Researcher: A lone arginine stands out in this mostly helical site, among leucines, serines, threonines and other largely uncharged residues. The target is an anti-sigma factor antagonist from Streptomyces, and the binder is a nanobody of 118 residues.

The target sequence is MTTHEGVPVVRLHGDLDEENVHDLDRLLAAAAAEGSTRTVVDLSRAHFVDSSVLHALLDAHAAHERAGAVLVLAGPLHVPVRRLFEVTGTAPAFRMADSLEAAITW

The starting nanobody is EVQLVESGGGVVQPGGSLRLSCAASGFTSRDTIDYWYRQAAGIERELIATILWFGWTNYVDSVKGRFTISRDNSENTMYLQMNSLRAEDTGLYYCARIPMDDVDEKYWGQGTLVTVSS

The predicted pose of the binder on its target:
């Protein structure tokens, strides 16, 4: 997790699956509890997102809302990742930006 | 063989309630996206509710607060509780499922008819 202009940024890359999810959960929970008004998850380098990572992202979204904060997903999304959000119907539940810079200034 | 079988449709008065069931069999993954759709005469089938295997749900505005989608993973069954039914809720109700191990394959039930009439 890095910080860009005071905004926590979690960058994900490669194939994201069960092996990554515990670390992702911890990072996103810490960001939500820290009192930051915005957290960015950069998915632009993620080639695949599985069911466990989708679950973690939805939990983090809900945790941010409870804390009065915003979770933003940054693209551009690779086709398999965008397909996942589309078929599950979860894309409208998230705040999505076309780039990391757009997500940081959300 | 993969199957979805709806039940619970019937005739009910306005303001009444019905609970639809959709029994699933033959699926290898328990991580699924489950849906209820409905189709009124002369209209395209519309999605009304979604539930993921871990309980995340979403509804179209016209049914929010009146309908509840749920699932029982131990019985591999999804449900639609419909309360405060209105005449415009009349239609054929379908369950559908996409398994996460094959997101390009959507499976459909046969439909169960709901009629809301005095």
């Amino acid at each position: 997790m890095t910080t860009h202009e005071g905004v926590p940024v979690v960058r994900l890359h490669g194939d994201l699956d069960e092996e990554n999810v515990h670390d992702l959960d911890r990072l996103l929970a810490a960001a939500a509890a820290e009192g930051s008004t915005r957290t960015v998850v950069d998915l632009s380098r993620a080639h695949f997102v599985d069911s466990s990572v989708l679950h973690a992202l939805l939990d983090a979204h809900a945790a941010h809302e409870r804390a009065g904060a915003v979770l933003v997903l940054a693209g551009p999304l690779h086709v398999p990742v965008r397909r996942l959000f589309e078929v599950t119907g979860t894309a409208p539940a998230f705040r999505m930006a076309d780039s990391l810079e757009a997500a940081i200034t959300w | 063989e993969v199957q979805l079988v709806e039940s619970g449709g019937g005739v009910v008065q306005p303001g009444g309630s019905l609970r639809l069931s959709c029994a699933a069999s033959g699926f290898t993954s328990r991580d699924t996206i489950d849906y209820w759709y409905r189709q009124a005469a002369g209209i395209e089938r519309e999605l009304i509710a979604t539930i993921l295997w871990f309980g995340w749900t979403n509804y179209v505005d016209s049914v929010k607060g009146r309908f509840t989608i749920s699932r029982d993973n131990s019985e591999n069954t999804m449900y639609l509780q419909m309360n405060s039914l209105r005449a415009e809720d009349t239609g054929l109700y379908y369950c559908a499922r996409i398994p996460m191990d094959d997101v390009d394959e959507k499976y459909w039930g046969q439909g169960t008819l709901v009629t809301v009439s005095s």

How do they meet?

Modeller: Every structure and outcome here is computed, and none is a laboratory measurement. Numbering runs sequentially along each chain, without an antibody scheme.

The arginine is target R83, which forms a salt bridge with D104 in the binder's CDR3. In that same loop, V103 rests on target V87, and M100 on target S51 and L84. In CDR2, W53 lies against target S51, F54 against target H55 and L58, and W56 against target L58 and T90. In CDR1, I33 touches target T88, while D31 hydrogen-bonds to target S51 and Y35 to the backbone of target V87.

Researcher: The first design is V103I+D104E, changing residues that meet target V87 and R83. How is binding affected?

Modeller: Positively, in the prediction, so this becomes the parent sequence. I103 lies against both target R83 and V87, and E104 keeps the salt bridge. Each side chain gains a carbon, which may improve its reach, but this design alone cannot divide the credit.

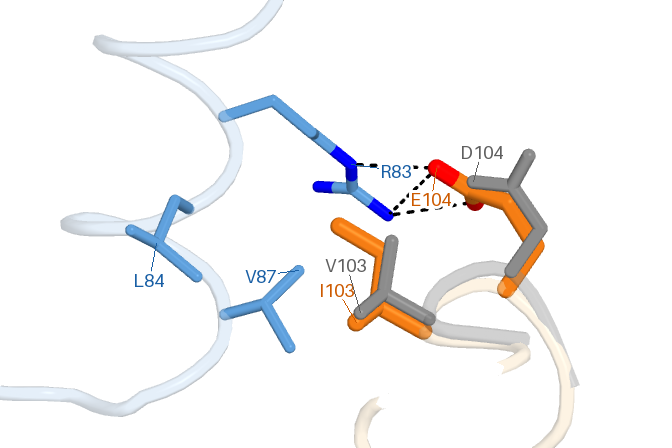
V103I+D104E beside target R83, L84 and V87, with old side chains in gray, new ones in orange and target residues in blue. Throughout, dashed lines are the polar contacts of just the one model drawn; the text goes by what most predictions agree on, which may be fewer bonds.

Researcher: Binder Y35 hydrogen-bonds to the backbone of target V87. Does Y35I give better affinity than the parent sequence has?

Modeller: No, predicted affinity is about equal, and the change is not kept. Isoleucine has no hydroxyl to offer and makes no lasting contact with the target. That hydrogen bond therefore seems to contribute little in this setting.

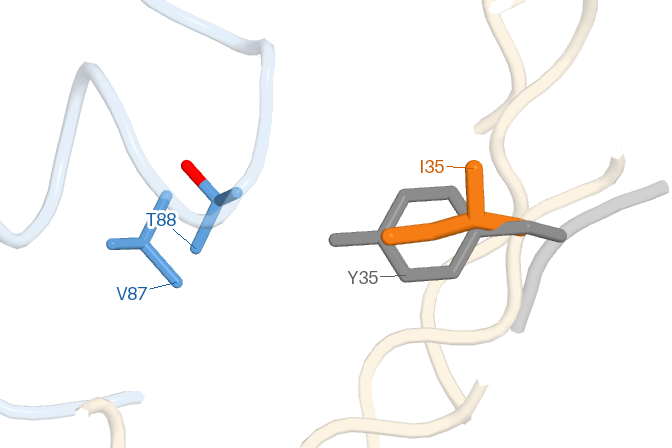
Y35I, shown with target V87 and T88.

Researcher: I103V restores valine where the binder's isoleucine touches target R83 and V87. What happens to the thermodynamic favourability of binding?

Modeller: It is predicted to go down, so I103 stays. Valine only grazes target V87 and no longer rests on R83. Since E104 is still present, this isolates the isoleucine, whose extra carbon probably closes a gap against the helix.

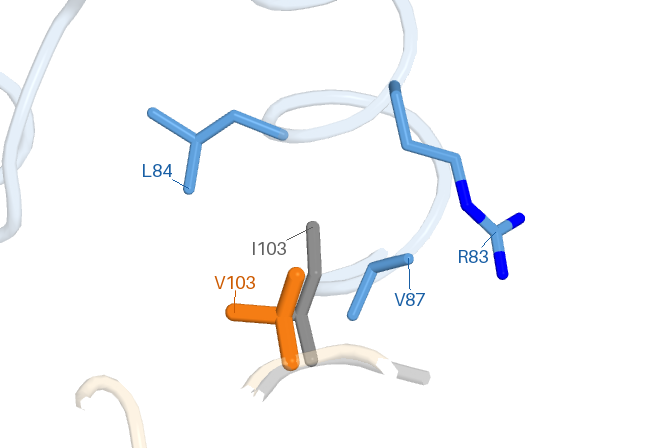
I103V, shown with target R83, L84 and V87.

Researcher: L52 in the binder's CDR2 only brushes target L54, L58, T88 and T90. What's the likely effect of L52Y?

Modeller: Likely no real change in predicted binding, and the parent sequence stands. Y52 settles against target T90. Binder W56 trades target T90 for A62, I103 picks up target L84, and Y35 loses its backbone hydrogen bond. The gains and losses may simply cancel.

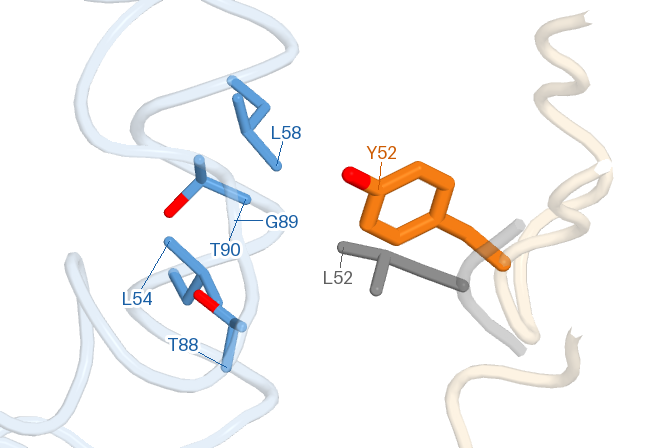
L52Y among target L54, L58, T88, G89 and T90.

Researcher: Binder E104 makes the salt bridge with target R83. If E104Q were the only difference from the parent sequence, would binding remain the same?

Modeller: No, it is expected to decrease, so E104 stays. Glutamine hardly reaches the arginine. It is nearly the size of glutamate but neutral, which suggests that the negative charge is what holds this pair together.

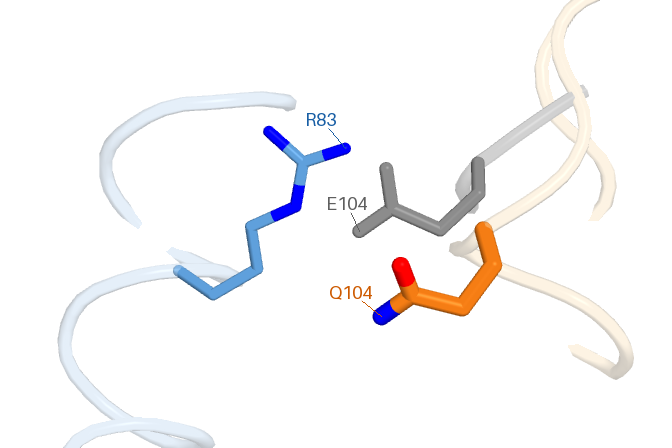
E104Q, shown with target R83.

Researcher: Y35L+F54Y changes both the tyrosine bonded to the backbone of target V87 and the ring lying on target H55 and L58. How well does the nanobody bind afterwards?

Modeller: Probably less well than before, by the prediction, and neither change is kept. No reliable binding arrangement emerges, so contacts cannot explain the loss. The tolerance of Y35I casts some suspicion on F54Y, but leucine need not behave like isoleucine.

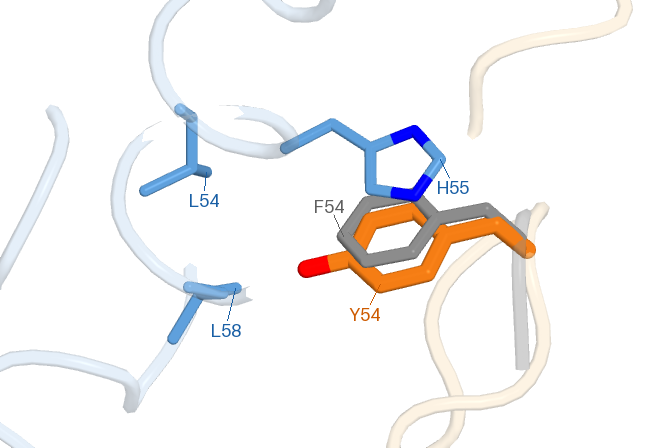
The F54Y change of this pair, with target L54, H55 and L58.

Researcher: F54Y+E104D alters that same ring on target H55 and L58, along with the acid paired with target R83. How does that affect binding?

Modeller: Negatively, as modelled, so the parent sequence stands. Y54 still lies on target H55 and L58, and D104 still forms the salt bridge, so the contacts don't account for it. The added hydroxyl may be awkward to bury, or the shorter acid less well placed.

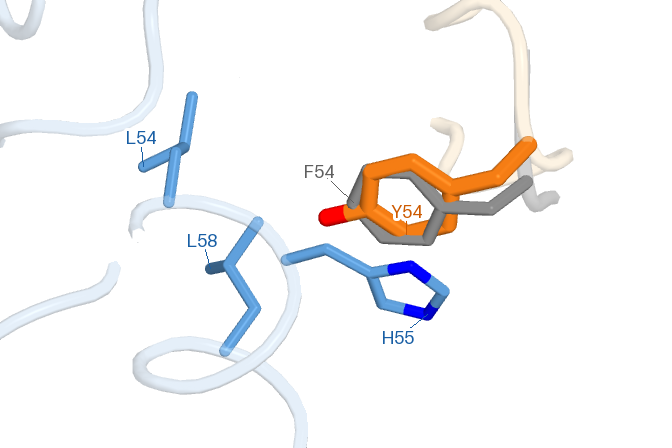
F54Y from the F54Y+E104D design, with target L54, H55 and L58.

Researcher: Binder I103 sits against target R83 and V87. Does I103K improve affinity over the parent sequence?

Modeller: No, predicted affinity is far poorer, and the change is dropped. The nanobody can no longer be placed with confidence. Lysine would bring a positive charge next to the arginine and take a branched hydrophobic group off the valine, both plausible costs.

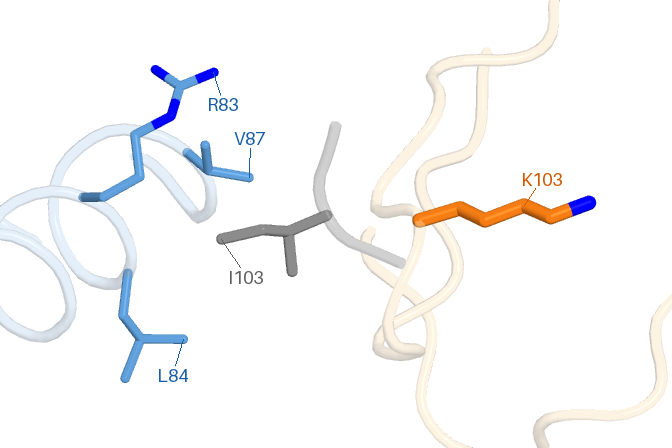
I103K laid onto the parent's pose, with target R83, L84 and V87.

Researcher: In CDR3, I98 leans on target V87, while I103 touches both that valine and target R83. How does I98M+I103E affect the favourability of binding?

Modeller: It falls sharply in the prediction, and both isoleucines stay. There is no dependable pose to inspect, and either change could be responsible. Still, designs with either charge at binder position 103 fare badly, which fits a need for hydrophobic bulk there, even beside an arginine.

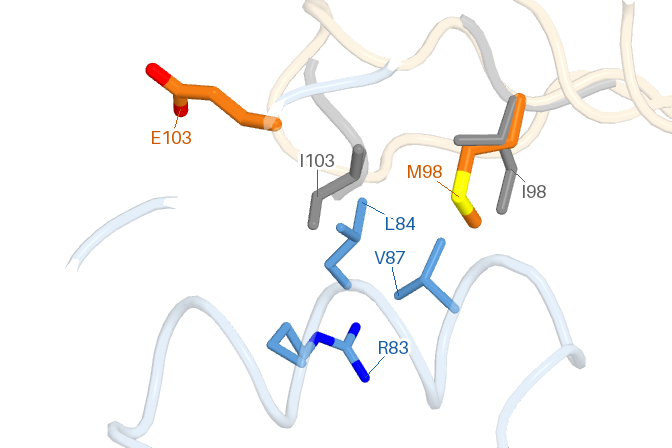
I98M+I103E laid onto the parent's pose, with target R83, L84 and V87.

Researcher: What's the likely effect of F54E+E104D, replacing the ring on target H55 and L58 and shortening the partner of target R83?

Modeller: Likely a large loss in computed binding, so it is set aside. The placement of the nanobody becomes uncertain. F54Y+E104D shares the aspartate and loses less, so glutamate looks harder to accommodate at binder position 54 than tyrosine, perhaps because it puts a charge against a leucine.

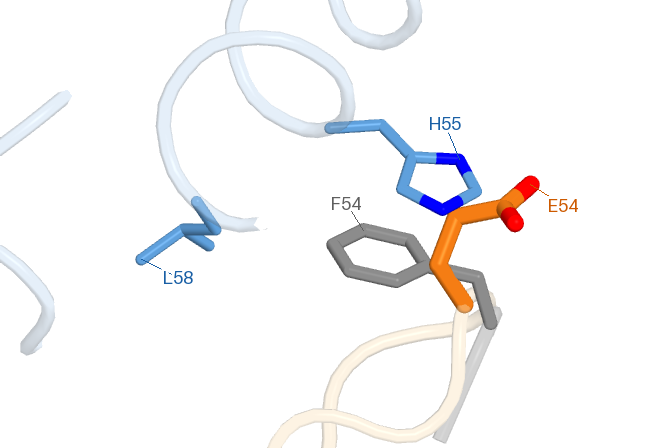
The F54E change laid onto the parent's pose, with target H55 and L58.

Researcher: Binder L52 skims target L54, L58, T88 and T90, and I98 rests on target V87. With L52V+I98P as the only difference, would binding remain the same?

Modeller: No, it is predicted to decrease greatly, and neither change carries forward. No convincing complex forms in the model. Proline restricts the backbone and lacks an amide hydrogen, so it could distort CDR3, though the shorter valine may also contribute.

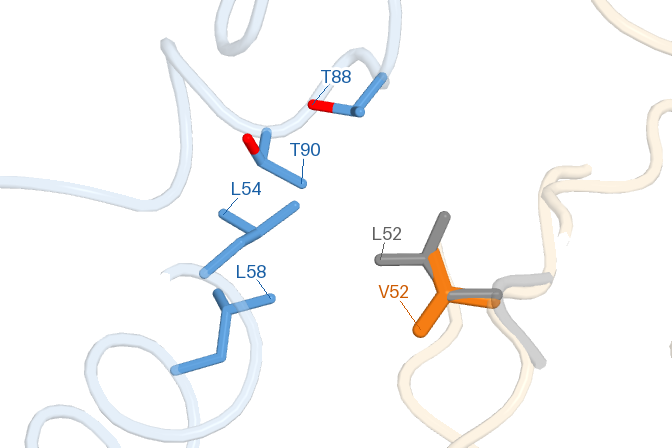
The L52V change laid onto the parent's pose, with target L54, L58, T88 and T90.

Researcher: F54W enlarges the binder's ring on target H55 and L58. How well does this design bind?

Modeller: Probably much less well than before, according to the prediction, so F54 stays. The pose is too uncertain to give contacts. As a single change, it suggests that being aromatic is not enough here, and that the indole may be too bulky.

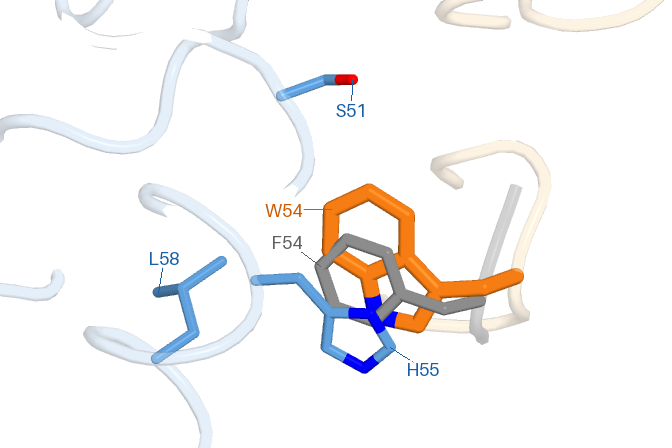
F54W, shown with target S51, H55 and L58.

Researcher: L52W+F54S enlarges the leucine loosely touching target L54, L58, T88 and T90, and shrinks the residue on target H55 and L58. How is binding affected?

Modeller: Very negatively, in the model, and the parent sequence is unchanged. Again there is no trustworthy pose. Serine would give up the phenyl ring's hydrophobic surface, and a nearby tryptophan apparently cannot make up for it, or may add crowding of its own.

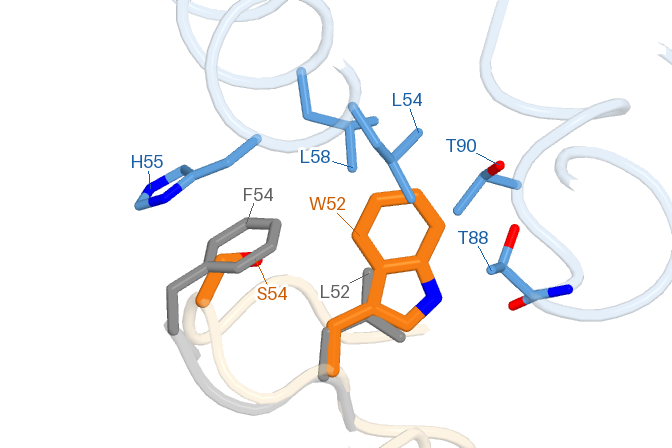
L52W+F54S laid onto the parent's pose, with target L54, H55, L58, T88 and T90.

Researcher: F54Q+E104Q puts amides in place of the ring on target H55 and L58 and the acid on target R83. Does it give better affinity?

Modeller: No, predicted affinity is poorer, so it is not kept. The nanobody shifts. Q54 hydrogen-bonds to target D59 and the backbone of L58, and touches target A62, while Q104 has no stable partner. Binder D31 moves from target S51 to H55, Y35 switches from the backbone of target V87 to that of T88, and W53 leaves target S51.

E104Q is already unfavourable alone, so the part played by F54Q is unclear. New hydrogen bonds need not add up to a better interface.

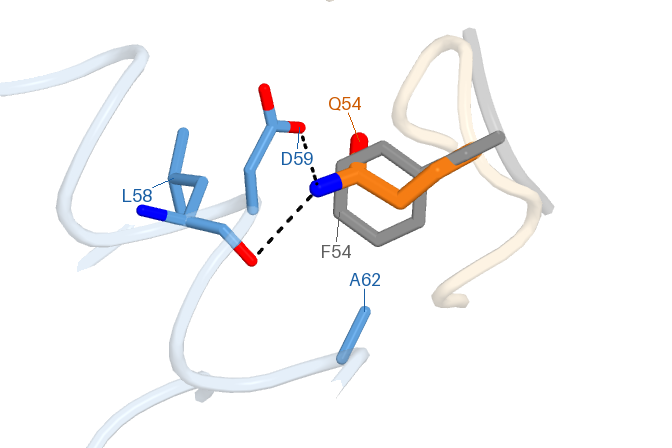
F54Q with target L58, D59 and A62, the old binder laid onto the new pose.

Researcher: W53 in the binder's CDR2 lies against target S51. What does W53Y do to the thermodynamic favourability of binding?

Modeller: It goes up greatly in the prediction, and this becomes the parent sequence. Y53 itself has no persistent target contact, so its own interactions don't explain the gain. Elsewhere, binder I33 gains contact with target V87, L52 with target T88 and F54 with target L54, while I98 leaves target V87. The smaller ring may let its neighbours settle closer.

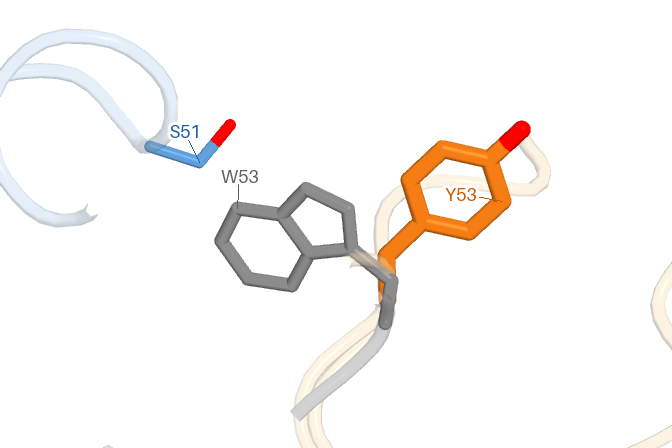
W53Y, shown with target S51.

Researcher: Binder I33 now rests on target V87 and T88, whereas D101 in CDR3 has no regular contact with the target. What's the likely effect of I33G+D101E?

Modeller: Likely a gain in predicted binding, and both changes carry forward. Neither new residue holds a target contact. However, binder Y35 now lies against target T88 and hydrogen-bonds to its backbone, and Y53 hydrogen-bonds to target S51. Binder D31 loses its bond to that serine, L52 leaves target T88, and F54 leaves target L54. Glycine may make room for the tyrosines, but its effect cannot be separated from that of D101E.

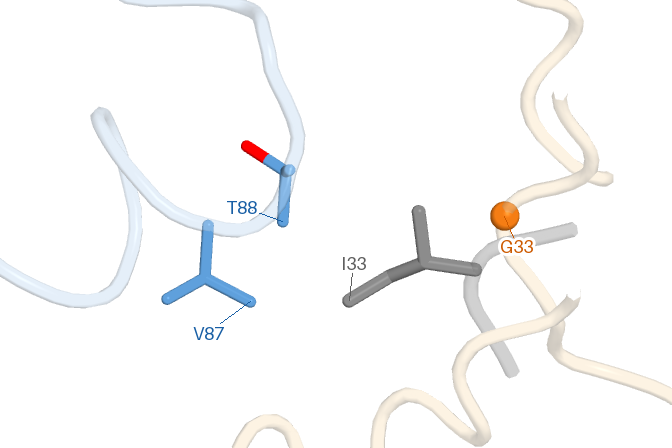
The I33G change, shown with target V87 and T88.

Researcher: Which design is best overall?

Modeller: That one, which carries I33G+W53Y+D101E+V103I+D104E. It is predicted to bind far better than the starting nanobody, and its interface is modelled with confidence.

Its sequence is EVQLVESGGGVVQPGGSLRLSCAASGFTSRDTGDYWYRQAAGIERELIATILYFGWTNYVDSVKGRFTISRDNSENTMYLQMNSLRAEDTGLYYCARIPMEDIEEKYWGQGTLVTVSS

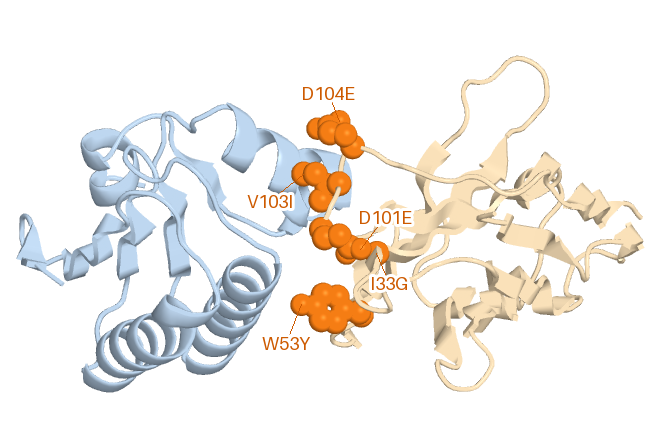
The whole final complex, with the target pale blue, the binder pale orange and side chains that differ from the start as orange spheres.

Researcher: So what does this target want from a binder?

Modeller: Around target R83, L84 and V87, the predictions favor a hydrophobic side chain next to an acid. Binder I103 covers that patch better than valine does, and E104 supplies the charge that glutamine lacks. Alongside them, I98 rests on target V87, and M100 on target S51 and T88.

On target H55 and L58, they favor phenylalanine at binder position 54, where every design with a replacement does worse, although most carry another change too. Binder W56 covers target L58, T90 and A93, but is never varied. At binder position 53, near target S51, tyrosine is strongly favored over tryptophan. G33 is favored together with E101, with Y35 then engaging target T88, while Y35I and L52Y make little difference in an earlier parent.

The predictions argue against a charge or a smaller side chain at binder position 103, against neutralizing 104, and against tryptophan at 53 or 54. On weaker evidence from paired changes, they also discourage polar residues at 54 and proline at 98.